Designing a minibinder against a Tol-pal system-associated acyl-CoA thioesterase

How does a small helical protein grip a surface that mixes charged, polar and greasy groups? This site on the Tol-pal system-associated acyl-CoA thioesterase from Succinivibrionaceae sets arginines and lysines beside valines, serines and exposed backbone. Covering nonpolar surface is generally favorable, but polar groups stripped of water need new partners.

The target sequence: MNKKFFFSVRVYYEDTDAGGVVYNANYVKFLERARTEWLRAHGIEQHGLLEKGFGFVVVSMQVDFKRSARLDDELLVSCDISDVRASSAVFHQDITDSDGNVYVRATTKIASVDLNRKRPTGIPPEIKEVFLSECD

The starting minibinder, 82 residues long: GKHYTLEEVRDIVLSFVNAEEVDQEKVDAVFDALGAAADNGDKEAIELILSLLRRAAEEEGNKKALTMYEYAKDYVLYRAAQ

In silico complex, binder last:
Amino acid sequence: MNKKFFFSVRVYYEDTDAGGVVYNANYVKFLERARTEWLRAHGIEQHGLLEKGFGFVVVSMQVDFKRSARLDDELLVSCDISDVRASSAVFHQDITDSDGNVYVRATTKIASVDLNRKRPTGIPPEIKEVFLSECD
Amino acid sequence: GKHYTLEEVRDIVLSFVNAEEVDQEKVDAVFDALGAAADNGDKEAIELILSLLRRAAEEEGNKKALTMYEYAKDYVLYRAAQ
């Protein structure tokens, strides 16, 4: 039984505006880091894929900002994958704190892309198997 | 850039659909037509490409059209994100 994935982020000064809250765009960076680490945790290392001319590219994103985070907050970023298709999949991500307060709720569609031909390509079978096993 | 009439778009997609096997030149032609339509904001051409591929996949059981349909949808989004 796999435990739920979380990526921990501490809010630093660089993440905040003069009013002491995280700039909305920086939440998007937290979401990306979490997806990168989710892939790594499942044996999918994007550097190696990139060397072979393959990458996952974000093609759409919906982000709902629910609560402002502040300096020194510790946030937890989740990743759940669904809707696995021939050349795409969807990440559902929440940014929360340890008390369960939701700061951000996001949906991110990624596409598997042949970076040399600059067009979608099939998700490699071994990666697709991972995605499907986590999707159920 | 390149411009395709709806008649040209239809011919390109049907040539791909009607081929007995996957033909890389026809695949490339569909992507070229789709890319041109996306660049020009030609929603009617995009919908025509998608509908012809979907119809072949769903109504005729054409497996290569199903795969191409999924790629085509993702390609439109990918192209817009560039």

The binder meets the site with helix 2 (Asp28 and Phe31) and helix 4 (Glu70, Tyr71, Asp74, Tyr75, Leu77 and Tyr78). All structures and binding effects here are computed, not measured. Each mutant is made from the current lead, the best design so far. Target residues are always labelled as such; all others belong to the binder.

The first mutant changes Asp28 to Met and Tyr78 to Gln. Asp28 forms salt bridges with target Arg117 and Arg119, while Tyr78 rests on target Val57, Val113 and Lys118. Is this mutant at least as good as the starting design?

Prediction: No, it falls short. No reliable bound arrangement emerges. Losing either the charge or the ring could be responsible.

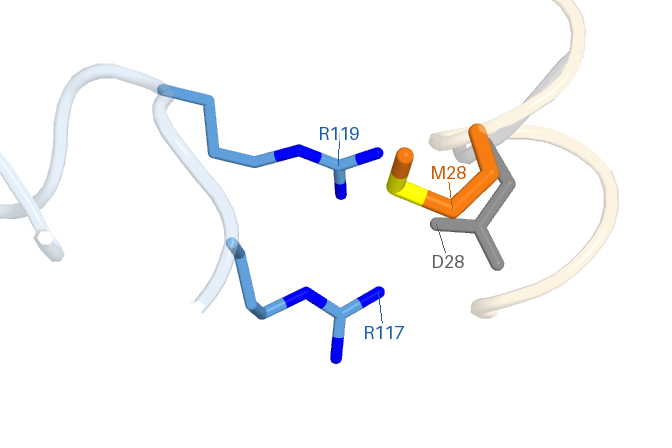
Asp28 to Met, laid onto the earlier pose by target Arg117 and Arg119, with the old side chain gray, the new one orange and target residues blue. In every panel, a dashed line is a polar contact in that particular model; the text follows the consensus of the predictions, so the two can differ.

Next come Val17 to Ala and Phe31 to Met. Val17, in helix 1, has no stable target contact; Phe31 lies against target Arg119. How does this mutant rank against the current lead?

Prediction: Below it. Its placement on the target is uncertain. Methionine may replace a flat ring poorly, or alanine may loosen the binder's fold.

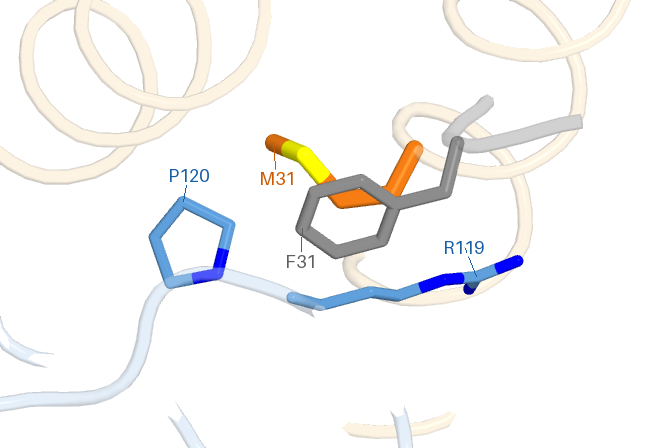
Phe31 to Met, with target Arg119 and Pro120.

Lys73, in helix 4, makes no lasting contact with the target. For binding, is Lys73 to Glu an upgrade or a downgrade?

Prediction: A large upgrade, and this mutant becomes the current lead. Glu73 forms a salt bridge with target Arg85, and Phe31 now also reaches target Pro120. Reversing the charge probably turns repulsion from a basic surface into attraction.

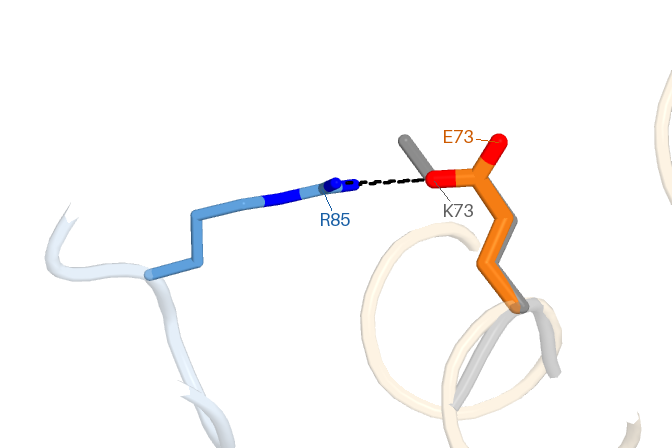
Lys73 to Glu, with target Arg85.

Val27 in helix 2 grazes target Arg119, and Thr67 in helix 4 grazes target Ala86. Does changing Val27 to Glu and Thr67 to Phe at least match the current lead?

Prediction: No, it falls far short. The binder cannot be placed with confidence. Phenylalanine may crowd the target loop, or glutamate may sit badly in a sheltered position.

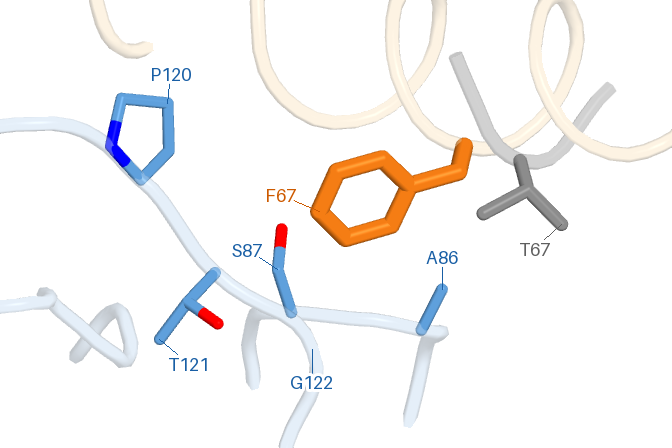
Thr67 to Phe, with target Ala86, Ser87 and Pro120 through Gly122.

Tyr75 lies against target Arg119 and Pro120. Where does Tyr75 to Trp rank beside the current lead?

Prediction: Far below it. No convincing complex emerges, which suggests that the larger ring does not fit the space tyrosine occupies.

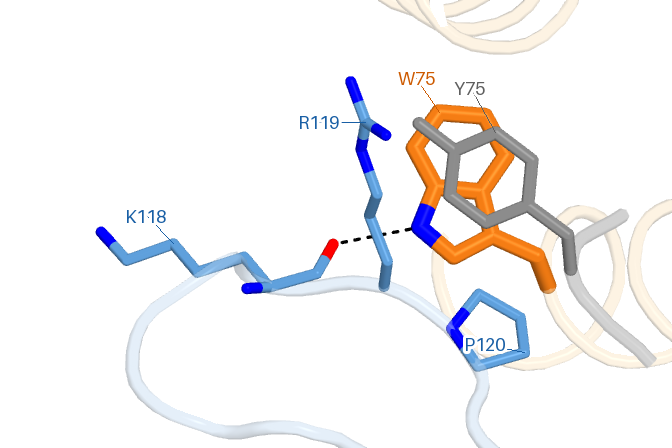
Tyr75 to Trp, with target Lys118, Arg119 and Pro120.

Phe31 covers target Arg119 and Pro120. Tyr71 nestles against target Ala86, Ser87, Thr121 and Gly122, hydrogen bonding to that glycine's backbone. Is Phe31 to Tyr with Tyr71 to Ser an upgrade or a downgrade?

Prediction: A large downgrade, with no dependable bound structure. Serine probably leaves a gap, though the added hydroxyl at position 31 could also hurt.

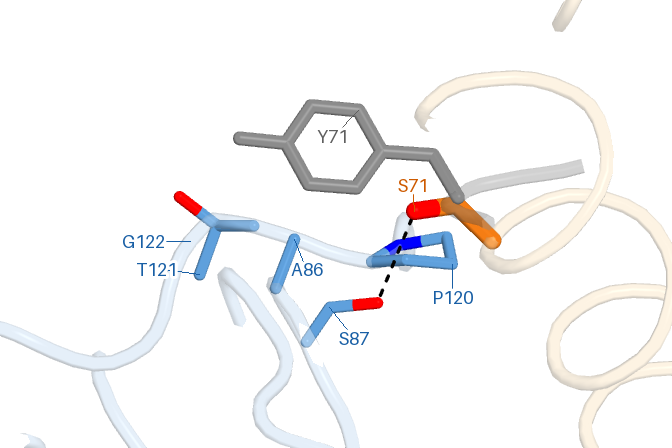
Tyr71 to Ser, with target Ala86, Ser87 and Pro120 through Gly122.

Phe31 to Trp, on its own, enlarges the ring facing target Arg119 and Pro120. Is this mutant at least as good as the current lead?

Prediction: No, it misses by a wide margin. Its position on the target is unresolved. Size and shape seem to matter here, beyond simply being aromatic.

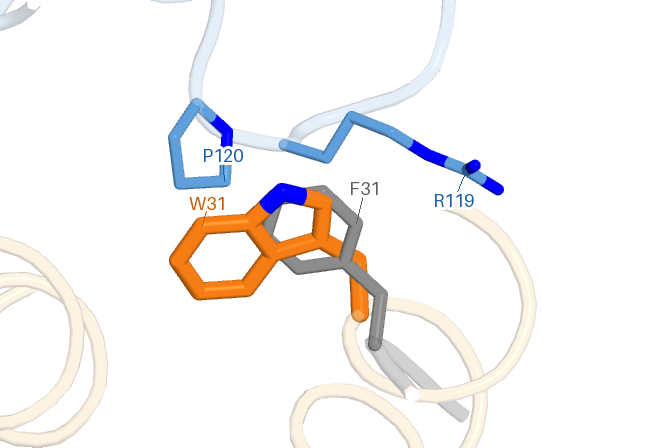
Phe31 to Trp, with target Arg119 and Pro120.

Thr67 to Gly removes the side chain that brushes target Ala86. How does this mutant rank against the current lead?

Prediction: Far below it. Gly67 has no stable target contact, Phe31 loses target Pro120, and Tyr71 loses its hydrogen bond to target Gly122. Flexible glycine may unsettle helix 4 and shift the interface.

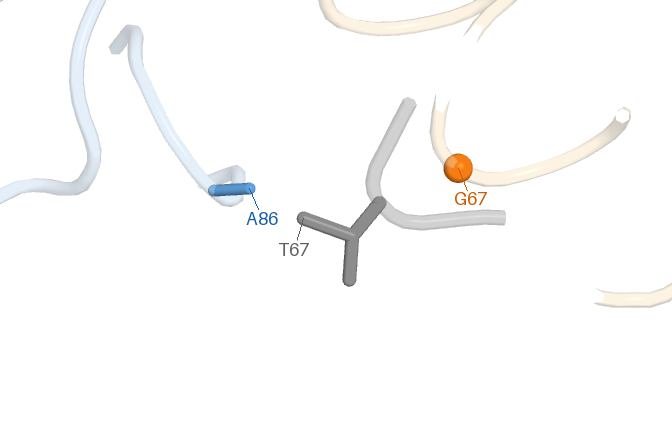
Thr67 to Gly, with target Ala86.

Neither Ser15 in helix 1 nor Ala38 in helix 2 consistently touches the target. Is Ser15 to Asp with Ala38 to Leu an upgrade or a downgrade?

Prediction: An upgrade, and both substitutions join Glu73 in the current lead. Neither new residue engages the target, so contacts do not explain the gain. Extra negative charge or a firmer fold might contribute, but neither substitution can be credited alone.

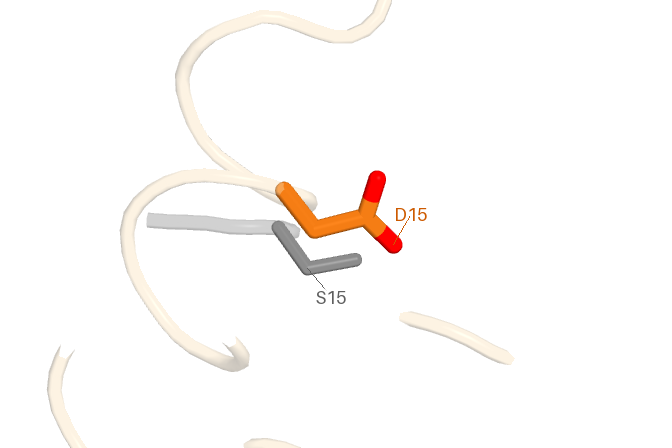
Ser15 to Asp, with no target residue near enough to draw.

Lys63, in helix 4, has no regular partner on the target. Does Lys63 to Glu meet the standard of the current lead?

Prediction: Yes, it roughly matches it, but is not carried forward. Glu63 finds no partner either, suggesting that the value of a charge reversal depends on its location.

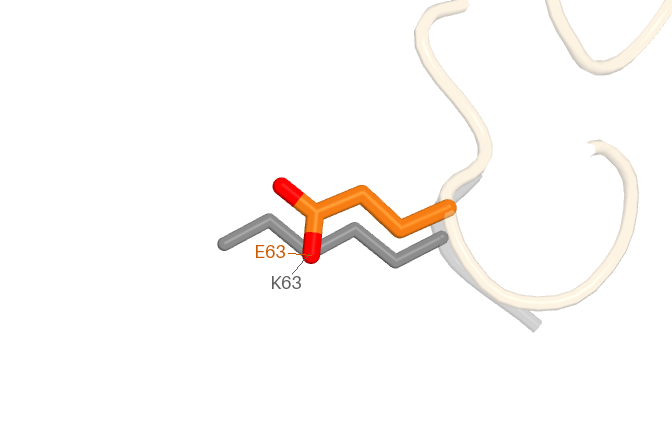
Lys63 to Glu, with no target residue near enough to draw.

Lys2 in a loop and Leu48 in helix 3 both lack stable target contacts. Where does Lys2 to Val with Leu48 to Glu rank?

Prediction: About level with the current lead, which stays unchanged. The new residues also remain out of contact, and a more negative binder is apparently not automatically a better one.

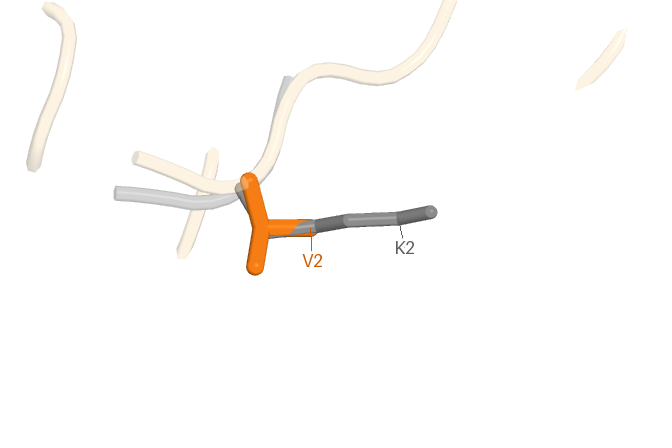
Lys2 to Val, with no target residue near enough to draw.

Asp74 hydrogen bonds to target Ser87 and Ser88, forms a salt bridge with target Lys109 and rests on target Pro120. Is Asp74 to Pro an upgrade or a downgrade?

Prediction: A large downgrade. Pro74 only skims target Val59, Ser88, Lys109 and Ala111. Tyr71 gains target Pro120, and Tyr75 gains target Val113 and a hydrogen bond to the backbone of target Lys118, but Glu70 loses contacts with target Arg85 and Ala86. Proline cannot supply aspartate's polar bonds and probably distorts the helix.

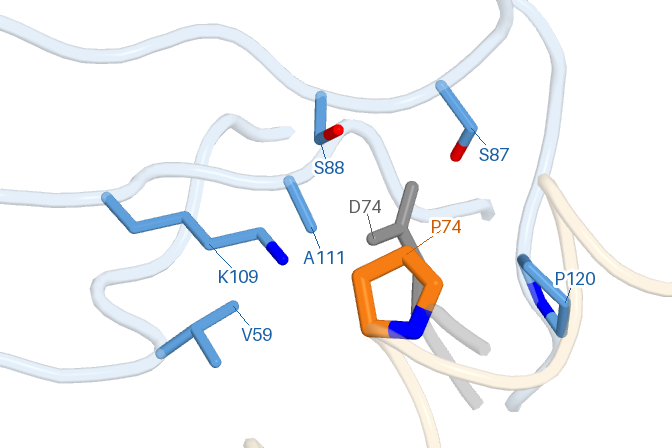
Asp74 to Pro, with target Val59, Ser87, Ser88, Lys109, Ala111 and Pro120.

Tyr69, in helix 4, lightly touches target Arg85. Is Tyr69 to Phe at least as good as the current lead?

Prediction: Yes, it is about equal, though not adopted. Phe69 keeps the same glancing contact, so the hydroxyl appears dispensable.

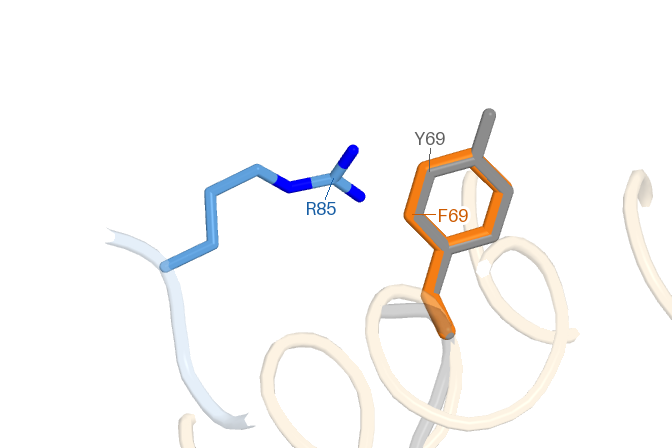
Tyr69 to Phe, with target Arg85.

Asp74 to Val replaces the acid that meets target Ser87, Ser88, Lys109 and Pro120. How does this mutant rank against the current lead?

Prediction: Below it. Val74 sits against target Ala111 and Pro120 without the polar bonds, and Glu70 loses a salt bridge with target Arg85. Nonpolar contact apparently cannot repay those losses.

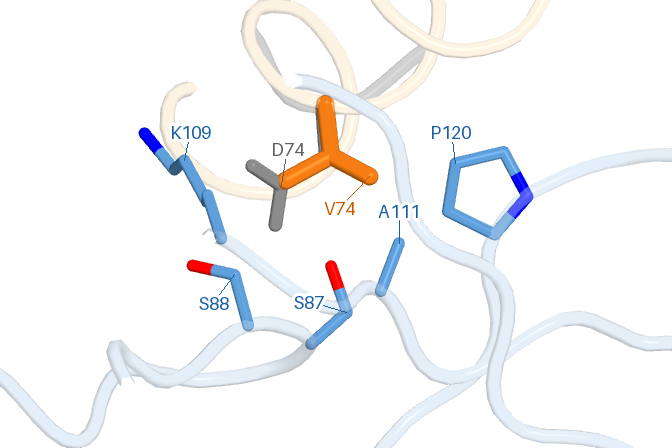
Asp74 to Val, with target Ser87, Ser88, Lys109, Ala111 and Pro120.

Asp28 pairs with target Arg117 and Arg119, while Tyr78 in the current lead covers target Val57, Val113, Lys118 and Arg119. Is Asp28 to Gln with Tyr78 to Trp an upgrade or a downgrade?

Prediction: A large downgrade. Gln28 makes only a hydrogen bond to target Arg119, while Trp78 keeps tyrosine's partners and adds target Val59. The lost salt bridges probably matter, but the bulkier ring may carry its own cost.

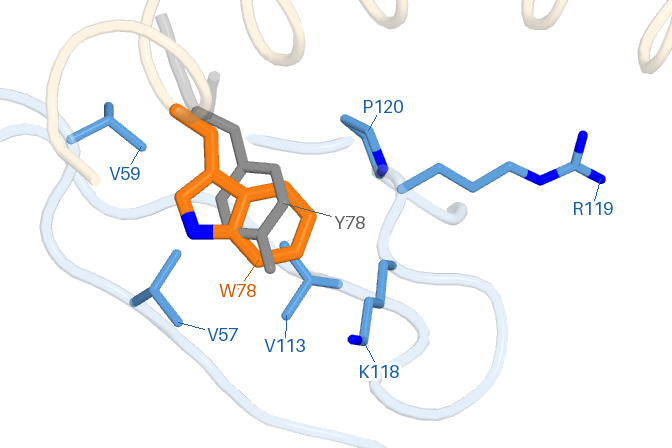
Tyr78 to Trp, with target Val57, Val59, Val113 and Lys118 through Pro120.

Tyr71 to Arg replaces the ring lodged among target Ala86, Ser87, Thr121 and Gly122. Does this mutant at least match the current lead?

Prediction: No, it falls far short. Arg71 trades those contacts for a hydrogen bond to the backbone of target Pro120. Asp32 gains a salt bridge with target Arg119, but Phe31 loses target Pro120 and Tyr78 loses target Arg119. A flexible cation seems ill suited to filling this space on a basic surface.

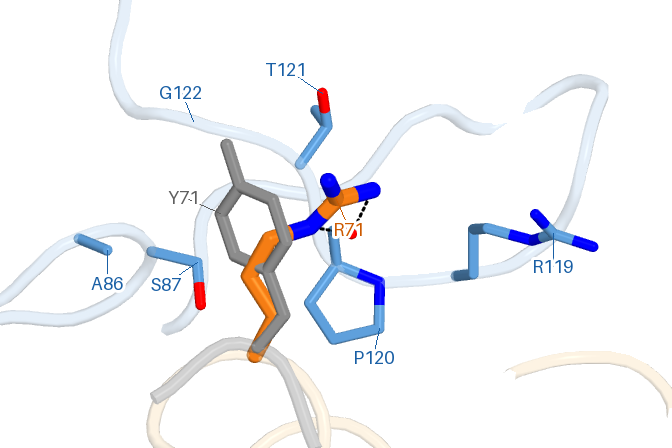
Tyr71 to Arg, with target Ala86, Ser87 and Arg119 through Gly122.

Phe31 leans on target Arg119 and Pro120, and Tyr78 on target Val57, Val113, Lys118 and Arg119. Where does Phe31 to Asp with Tyr78 to Asp rank?

Prediction: Far below the current lead, with no trustworthy placement. Despite their complementary charge, short acids probably cannot cover the nonpolar surface beneath these rings.

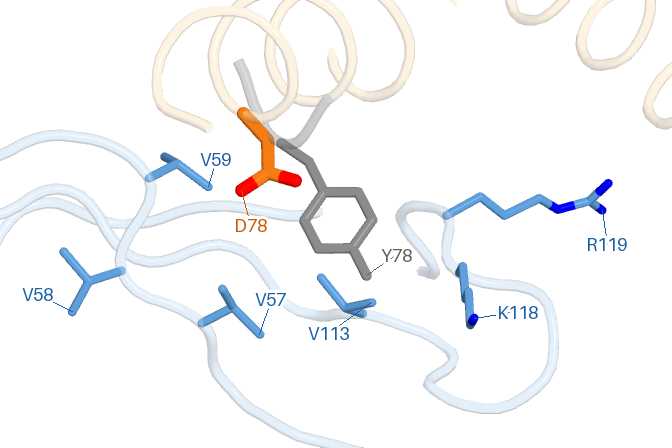
Tyr78 to Asp, laid onto the earlier pose, with target Val57 through Val59, Val113, Lys118 and Arg119.

Asp28 to Thr, alone, replaces the acid paired with target Arg117 and Arg119. Is it an upgrade or a downgrade?

Prediction: A downgrade. Thr28 hydrogen bonds to target Arg119 but forms no salt bridges, suggesting that charge itself matters here.

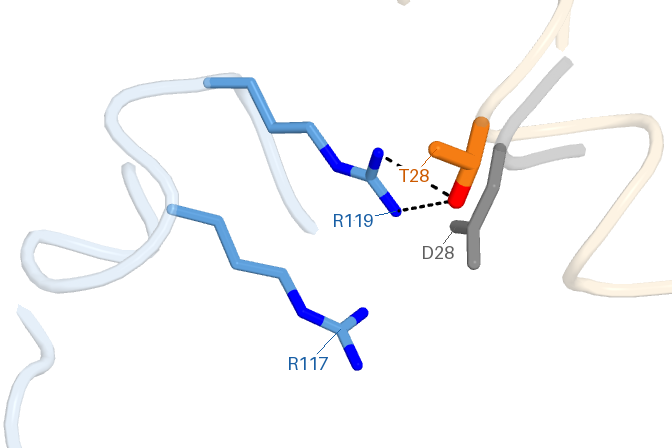
Asp28 to Thr, with target Arg117 and Arg119.

Asp28 to Glu lengthens the acid facing target Arg117 and Arg119, while Tyr71 to Met replaces the ring against target Ala86, Ser87, Thr121 and Gly122. Is this double mutant at least as good as the current lead?

Prediction: No, it falls short. Glu28 keeps the salt bridges, and Asp32 also pairs with target Arg119. Met71 retains most of tyrosine's neighbors but loses target Gly122 and its hydrogen bond; Phe31 loses target Pro120, and Glu70 loses target Ala86. The contacts point toward position 71, though the substitutions are not tested separately.

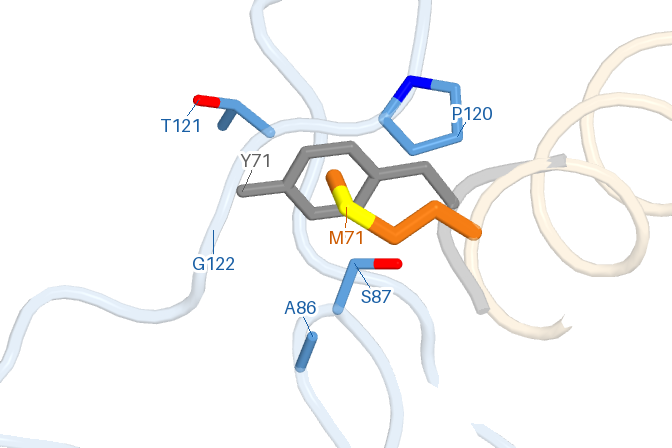
Tyr71 to Met, with target Ala86, Ser87 and Pro120 through Gly122.

The best design overall carries Ser15 to Asp, Ala38 to Leu and Lys73 to Glu. It is predicted to bind far better than the starting design, and its interface is modelled with confidence.

Its sequence: GKHYTLEEVRDIVLDFVNAEEVDQEKVDAVFDALGAALDNGDKEAIELILSLLRRAAEEEGNKKALTMYEYAEDYVLYRAAQ

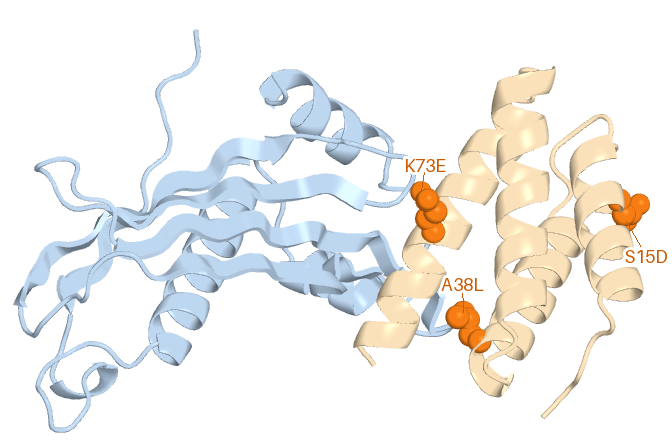
The final complex, with the target pale blue, the binder pale orange and side chains that differ from the start as orange spheres.

For this target, the predictions favor well-placed acids around closely fitted aromatic rings. Asp28 pairs with target Arg117 and Arg119, Glu70 and Glu73 with target Arg85, and Asp74 with target Lys109, Ser87 and Ser88. Phe31 and Tyr75 cover target Arg119 and Pro120, Tyr71 combines a ring with a hydrogen bond to target Gly122, and Leu77 and Tyr78 cover the target's strand valines. Away from the interface, Asp15 and Leu38 are favored as a pair, for uncertain reasons.

The predictions argue against neutral replacements at positions 28 and 74, tryptophan at 31 or 75, arginine at 71, and helix breakers such as Gly67 or Pro74. Tyr78 is also best kept, although it is only ever changed alongside another residue. Added negative charge looks most useful where it reaches a basic target residue without displacing a ring.